Scientist: The target is the uncharacterized protein MJ0764 from Methanocaldococcus jannaschii: MIEKVYEFKRDAKTKVVEKLVNTEHVQINHIVLPRGEQMPKHYSNSYVHLIIIKGEMTLTLEDQEPHNYKEGNIVYVPFNVKMLIQNINSDILEFFVVKAPHPKKLNAPEDPIKCE

The starting binder is an antibody Fv: VH: EVQLLESGGGLVQPGGSLRLSCAASGFTFGKYPMSWVRQAPGKGLEWVSSIYRSDEDTYYADSVKGRFTISRDNSKNTLYLQMNSLRAEDTAVYYCARFLGQYSTSPDDTDVWGQGTTVTVSS VL: QAVLTQPASLSASPGASASLTCTLRSGIIILLFPVYWYQQKPGSPPQYLLRYFSDDVKQQGSGVPSRFSGSKDASANAGILLISGLQSEDEADYYCMIKLYASRVFGGGTKLTVL

Each chain is numbered sequentially, with no antibody scheme. What is the site like?

Colleague: It is mostly strands and loops. The target offers an acidic stretch with Glu62, Asp63 and Glu65, the basic Lys41 and Lys82, a polar Asn80, and the aromatic Tyr43, Tyr47 and Phe79. All structures and outcomes here are computed, and none is measured in a lab. The starting design has no reliably placed complex, so its residues have no contacts to describe.

Scientist: With that as the working design, what about heavy Tyr52 to Trp and Arg53 to Ser in CDR-H2, plus light Tyr101 to Lys in CDR-L3?

Colleague: Predicted binding is just as poor, and the placement stays uncertain.

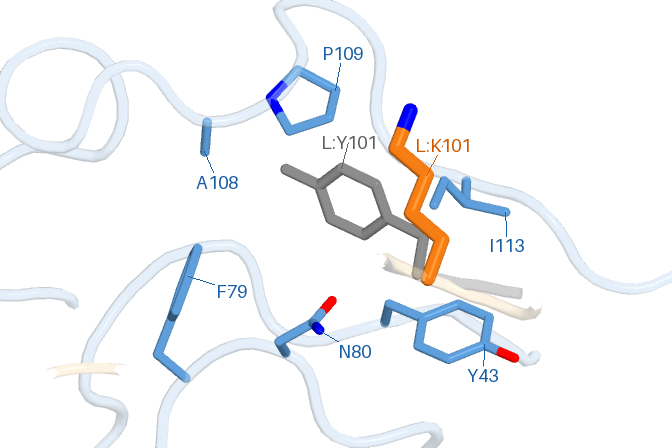
Light Tyr101 to Lys, with the old side chain gray, the new one orange and target residues including Tyr43 and Phe79 blue. Here and below, any dashes link polar atoms that lie close in one sampled model; the discussion ignores those that don't recur across predictions.

Scientist: And light Ala102 to Pro, in CDR-L3?

Colleague: It is predicted to be neutral. Proline restricts a loop's backbone, but no dependable complex emerges.

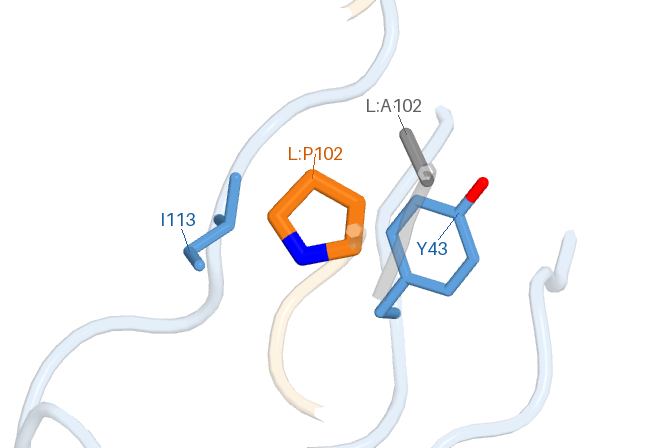
Light Ala102 to Pro, with target Tyr43 and Ile113.

Scientist: What about light Leu32 to Tyr, in CDR-L1?

Colleague: Predicted affinity stays equally low, and the new ring has no identifiable partner.

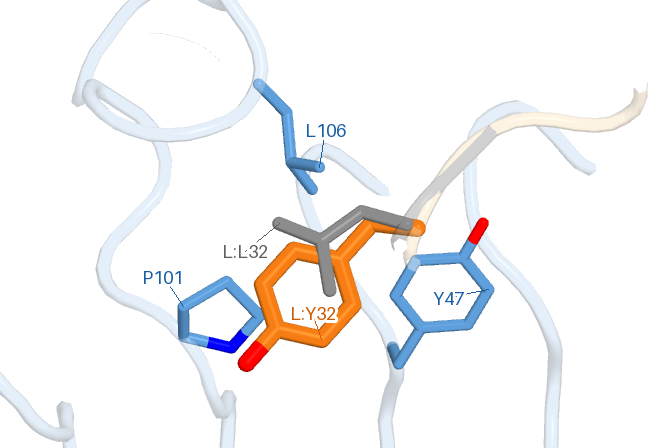
Light Leu32 to Tyr, the old binder overlaid on the new pose, with target Tyr47, Pro101 and Leu106.

Scientist: Next door, light Phe33 to Tyr?

Colleague: The calculation is indifferent to the added hydroxyl, and the docking remains unsettled.

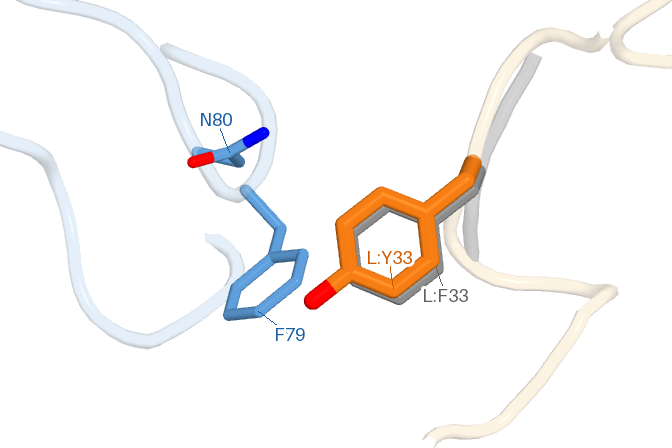
Light Phe33 to Tyr, with target Phe79 and Asn80.

Scientist: How does light Tyr101 to Glu fare?

Colleague: It is expected to be an equally weak binder, with no trustworthy contacts to interpret.

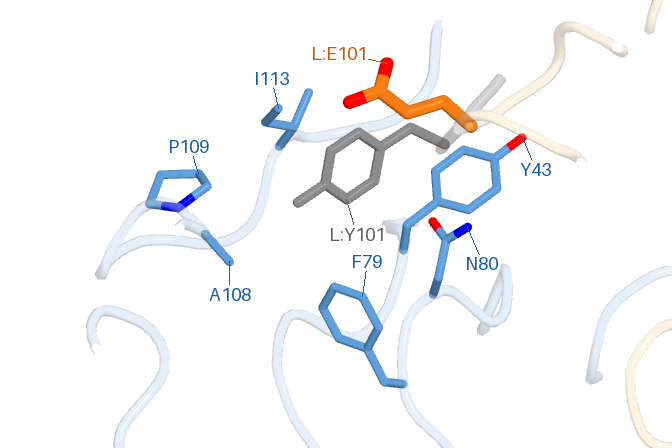
Light Tyr101 to Glu, with target Tyr43, Phe79 and Asn80.

Scientist: Suppose heavy Tyr52 to Trp comes with light Tyr101 to Gly and Ala102 to Pro?

Colleague: That too is predicted to be neutral, with the placement unresolved. The start remains the working design.

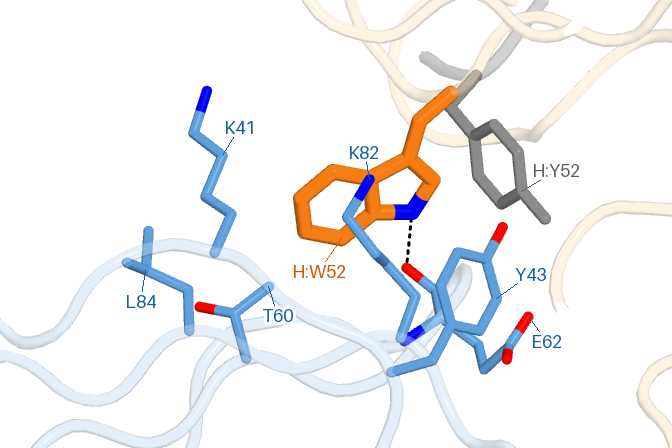
Heavy Tyr52 to Trp, with target Tyr43, Glu62 and Lys82.

Scientist: And heavy Pro33 to Thr, in CDR-H1?

Colleague: Predicted affinity is far higher, and this becomes the working design. The complex is now defined, with heavy Thr33 hydrogen bonding to target Asp63 through both backbone and side chain. Proline has neither an amide hydrogen nor a hydroxyl, so threonine probably supplies donors that suit this acid. It may also let the loop change shape.

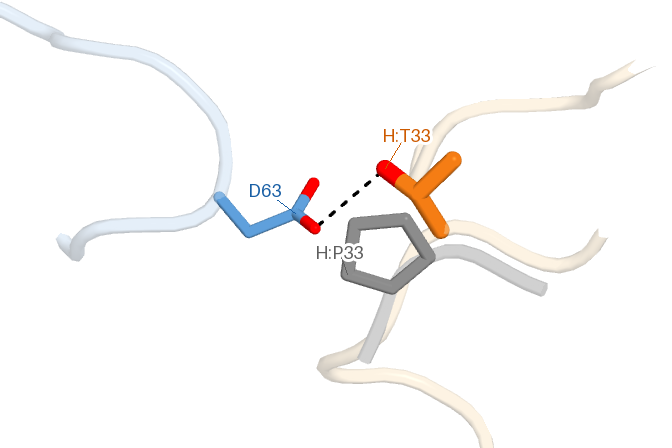
Heavy Pro33 to Thr, with target Asp63.

Scientist: On that background, what do heavy Tyr52 to Trp and light Tyr101 to Gly do?

Colleague: Heavy Tyr52 hydrogen bonds to target Tyr43 and Glu62 and rests against Lys82. Light Tyr101 lies against target Tyr43 and Ile113, its backbone bonding to Asn80. The pair is disfavored by the calculation and dropped. The placement becomes uncertain again, perhaps because both sets of contacts are disturbed at once.

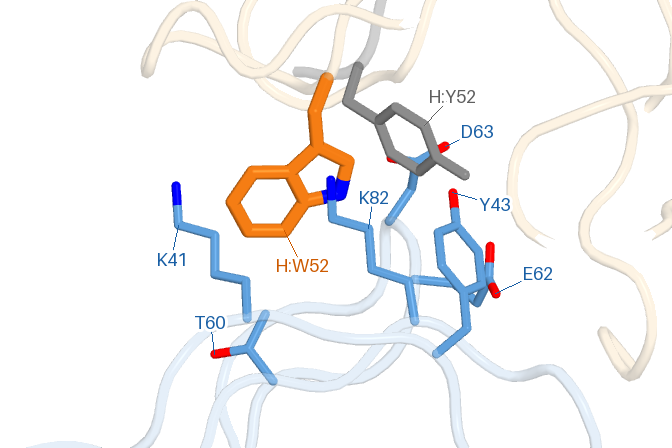
Heavy Tyr52 to Trp, with target Tyr43, Glu62, Asp63 and Lys82.

Scientist: What about Tyr32 to Arg, Tyr52 to Trp and Asp55 to Trp, all heavy?

Colleague: Heavy Tyr32 only grazes target Asp63, heavy Tyr52 has the contacts just described, and heavy Asp55 has no lasting partner. The variant is predicted to be neutral and is not kept. Arg32 forms a salt bridge to target Asp63, Trp52 leans on target Glu62 and Lys82, and Trp55 covers target Lys41, Thr60, Lys82 and Leu84. Losing the Tyr52 hydrogen bonds may cancel those gains.

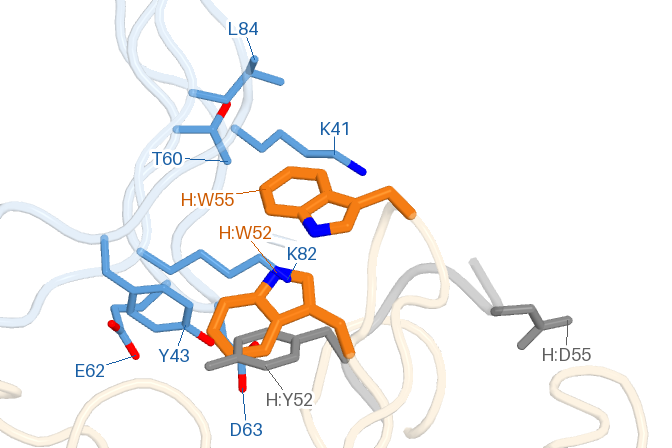
Heavy Tyr52 to Trp and Asp55 to Trp, with target Lys41, Glu62, Lys82 and Leu84.

Scientist: And heavy Tyr32 to Arg and Arg53 to Ser, with light Lys99 to Arg?

Colleague: Heavy Tyr32 skims target Asp63. Heavy Arg53 touches that aspartate, bonds to its backbone and pairs with target Glu65. Light Lys99 makes a salt bridge to target Glu62 and a backbone bond to Asn80. The set is predicted to boost binding, and all three substitutions are carried forward.

Heavy Arg32 hardly reaches target Asp63, but heavy Ser53 bonds to it through backbone and hydroxyl. Light Arg99 keeps the lysine's contacts and adds a bond to the target's Asn80 backbone, while heavy Asp55 gains salt bridges to target Lys41 and Lys82. A better matched polar network is plausible, though no single substitution can take the credit.

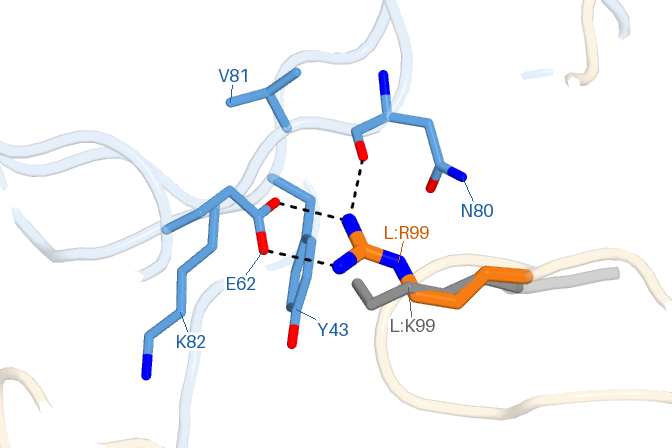
Light Lys99 to Arg, with target Glu62 and Asn80.

Scientist: What happens with light Tyr101 to Gln?

Colleague: The tyrosine still meets target Tyr43 and Ile113, with its backbone bond to Asn80. Predicted affinity is about the same, so the tyrosine stays. Glutamine preserves those contacts, suggesting that a ring is dispensable in this background.

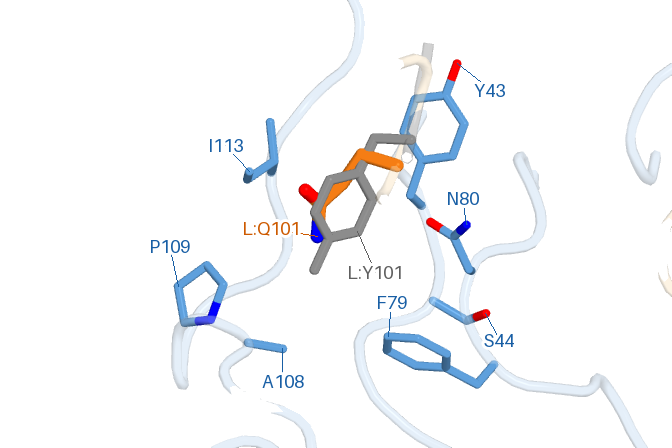
Light Tyr101 to Gln, with target Tyr43, Asn80 and Ile113.

Scientist: How about heavy Asp55 to Trp with light Leu100 to Ile?

Colleague: Heavy Asp55 pairs with target Lys41 and Lys82, while light Leu100 just brushes target Asn80. The variant is favored by the calculation and becomes the working design. Trp55 spreads over target Lys41, Thr60, Lys82 and Leu84, and Ile100 reaches target Pro109. Heavy Arg32 also gains a salt bridge to target Asp63, and light Tyr101 trades target Ile113 for Phe79 and Asn80.

Lysines have long hydrocarbon stems that can suit an indole ring. Still, Trp55 also appears in a variant predicted to be neutral, so any benefit may depend on the accompanying substitutions.

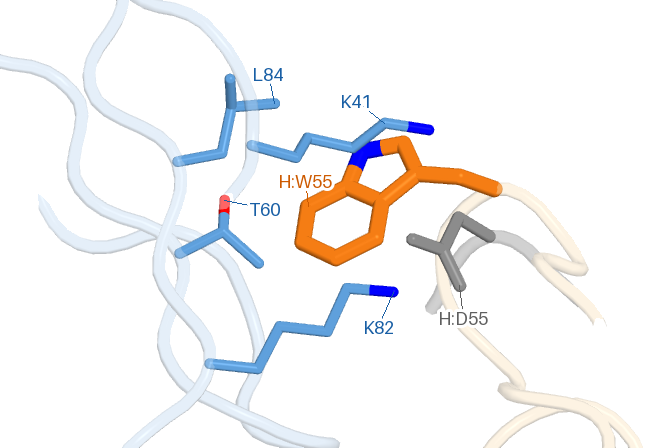
Heavy Asp55 to Trp, with target Lys41, Thr60, Lys82 and Leu84.

Scientist: What of heavy Tyr103 to Val in CDR-H3, with light Phe33 to Tyr and Arg99 to Trp?

Colleague: Heavy Tyr103 sits against target Pro78 and Val81 and bonds to the Phe79 backbone. Light Phe33 touches that same phenylalanine, and light Arg99 holds target Glu62 and Asn80. This is expected to be a much weaker binder and is discarded. No reliable complex remains. Removing a ring and a salt bridge together could explain that, but the substitutions cannot be separated.

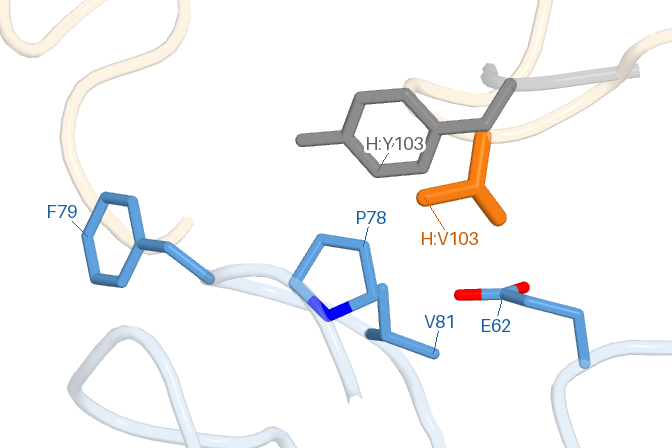
Heavy Tyr103 to Val, with target Pro78, Phe79 and Val81.

Scientist: And light Arg99 to Phe with light Ala102 to Trp?

Colleague: Arg99 has those same partners, and Ala102 touches target Tyr43. The pair is predicted to diminish binding, so neither is kept. Phe99 retains only the backbone bond to target Asn80, while Trp102 contacts target Tyr43 and Ile113. The extra surface may not repay the lost charge pairing with target Glu62.

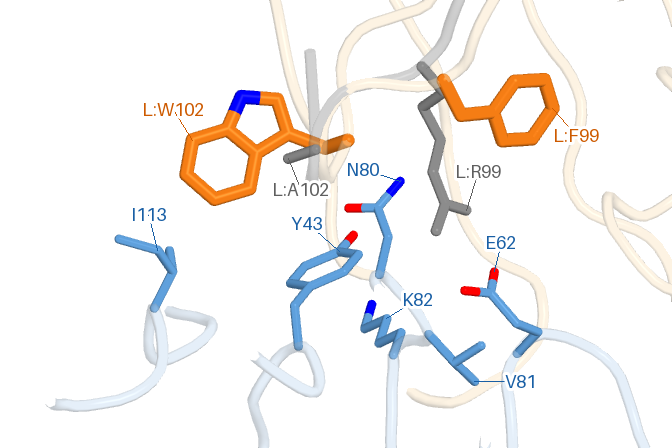
Light Arg99 to Phe and Ala102 to Trp, with target Tyr43, Glu62, Asn80 and Ile113.

Scientist: What about heavy Tyr52 to Trp, with light Ile100 to Leu and Tyr101 to Gly?

Colleague: Heavy Tyr52 bonds to target Tyr43 and rests on Lys82, and light Ile100 meets target Pro109. Light Tyr101 now nestles among target Tyr43, Phe79, Asn80, Pro109, Glu110 and Asp111, with hydrogen bonds to Asn80 and the Pro109 backbone. Predicted affinity is far lower, and the working design stands.

Trp52 touches target Glu62 and Lys82 without the hydrogen bond, Leu100 scarcely reaches target Asn80, and Gly101 keeps just its backbone bond there. The likely cost is much of the CDR-L3 contact surface, possibly compounded by Trp52.

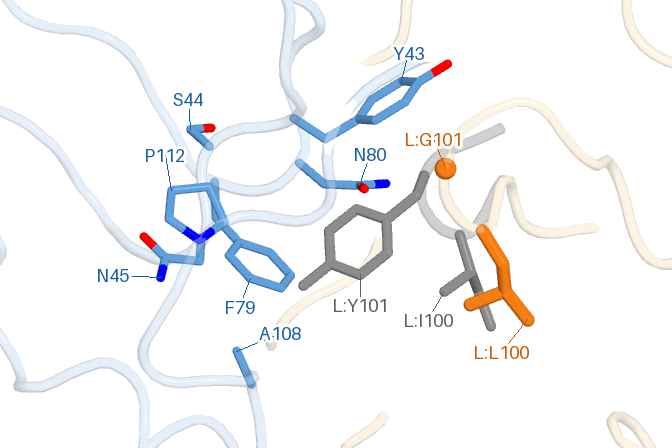
Light Tyr101 to Gly and Ile100 to Leu, with target Tyr43, Phe79 and Asn80.

Scientist: How does heavy Arg32 to His fare alongside light Tyr101 to Gln?

Colleague: Arg32 forms its salt bridge to target Asp63, and Tyr101 has that broad footprint. The combination is predicted to be deleterious and is set aside. His32 makes only glancing contact with the aspartate, and Gln101 keeps just target Tyr43 and the Asn80 bond. Since glutamine alone is predicted to be neutral in the earlier background, the lost salt bridge may be responsible, or the tyrosine may matter more now.

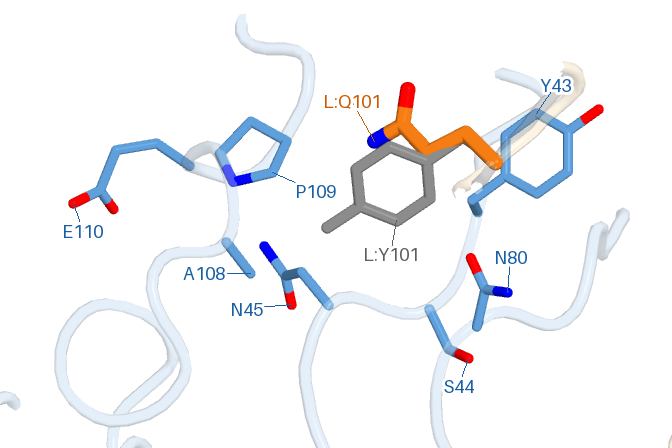
Light Tyr101 to Gln, with target Tyr43, Asn80 and Pro109.

Scientist: And light Ala102 to Ser?

Colleague: Alanine lies against target Tyr43. The calculation has no real preference, so alanine stays. Serine makes the same contact, suggesting that either small side chain fits.

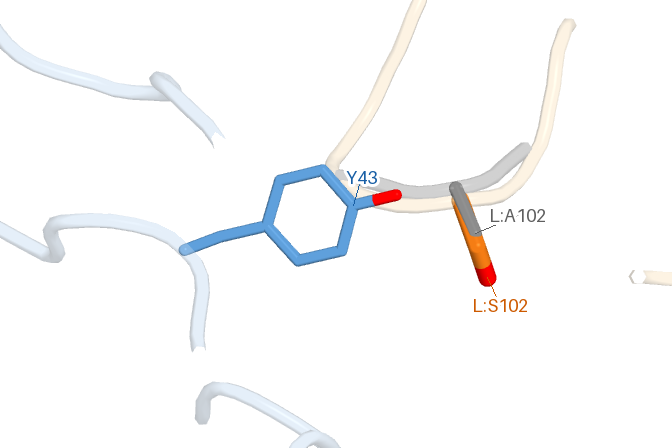
Light Ala102 to Ser, with target Tyr43.

Scientist: What does light Leu32 to Tyr do in this background?

Colleague: Leucine sits among target Tyr47, Phe79 and Leu106. The substitution is disfavored by the calculation and is not adopted. Tyrosine reaches the same residues, so its own contacts don't explain the drop. Its bulk may shift the interface, since heavy Tyr59 loses its bond to target Lys82 and light Tyr101 loses close contact with target Phe79 and Asn80. In the starting design there is presumably no settled interface to disturb.

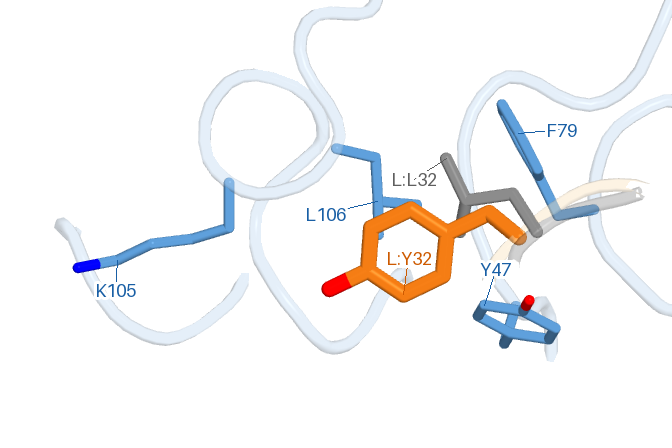
Light Leu32 to Tyr, with target Tyr47, Phe79 and Leu106.

Scientist: And heavy Tyr52 to Trp with light Tyr101 to Gly, on this working design?

Colleague: Tyr52 engages target Tyr43 and Lys82, and Tyr101 spans target Tyr43, Phe79, Asn80 and the Pro109 loop. The variant is expected to be a weaker binder and is dropped. Trp52 lies against target Glu62 and Lys82, and Gly101 retains only the Asn80 bond, so lost tyrosine contacts are the probable cause. The predicted loss is larger when light Ile100 also reverts to Leu, which suggests that isoleucine contributes.

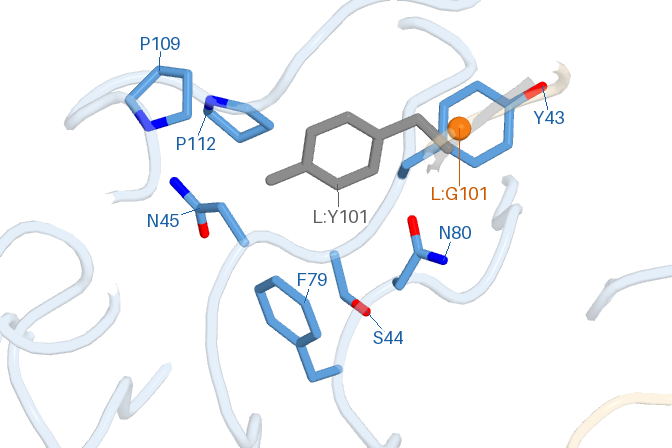
Light Tyr101 to Gly, with target Tyr43, Phe79, Asn80 and Pro109.

Scientist: Which design ranks highest overall?

Colleague: It carries heavy Tyr32 to Arg, Pro33 to Thr, Arg53 to Ser and Asp55 to Trp, with light Lys99 to Arg and Leu100 to Ile. Its predicted affinity is far higher than the start's, although confidence in the modelled interface is moderate. Its sequence is: VH: EVQLLESGGGLVQPGGSLRLSCAASGFTFGKRTMSWVRQAPGKGLEWVSSIYSSWEDTYYADSVKGRFTISRDNSKNTLYLQMNSLRAEDTAVYYCARFLGQYSTSPDDTDVWGQGTTVTVSS VL: QAVLTQPASLSASPGASASLTCTLRSGIIILLFPVYWYQQKPGSPPQYLLRYFSDDVKQQGSGVPSRFSGSKDASANAGILLISGLQSEDEADYYCMIRIYASRVFGGGTKLTVL

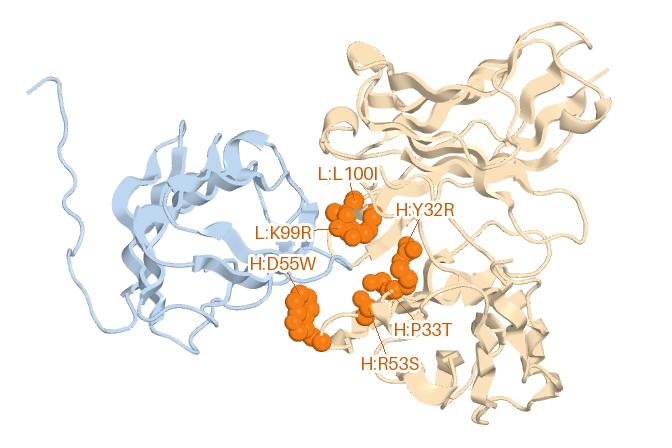
The whole final complex, with the target pale blue, the binder pale orange and side chains that differ from the start as orange spheres.

Scientist: So what does this target want from a binder?

Colleague: The predictions favor hydrogen bond donors around target Asp63. Heavy Thr33 is the clearest case, and heavy Ser53 has support as part of a group. Positive side chains complement the acidic stretch, with heavy Lys31, heavy Arg32 and light Arg99 facing target Glu65, Asp63 and Glu62, respectively.

Around those polar contacts, the favored design places heavy Trp55 across the target's lysines, light Ile100 on target Pro109 and light Leu32 by target Tyr47. Tyrosines at heavy 52, heavy 103 and light 101 combine ring contact with hydrogen bonding, and light 102 accepts Ala or Ser.

Single substitutions argue against proline at heavy 33 and tyrosine at light 32. With less certainty, because the substitutions come in groups, the predictions also favor avoiding an aromatic at light 99, valine at heavy 103, and glycine at light 101 paired with tryptophan at heavy 52.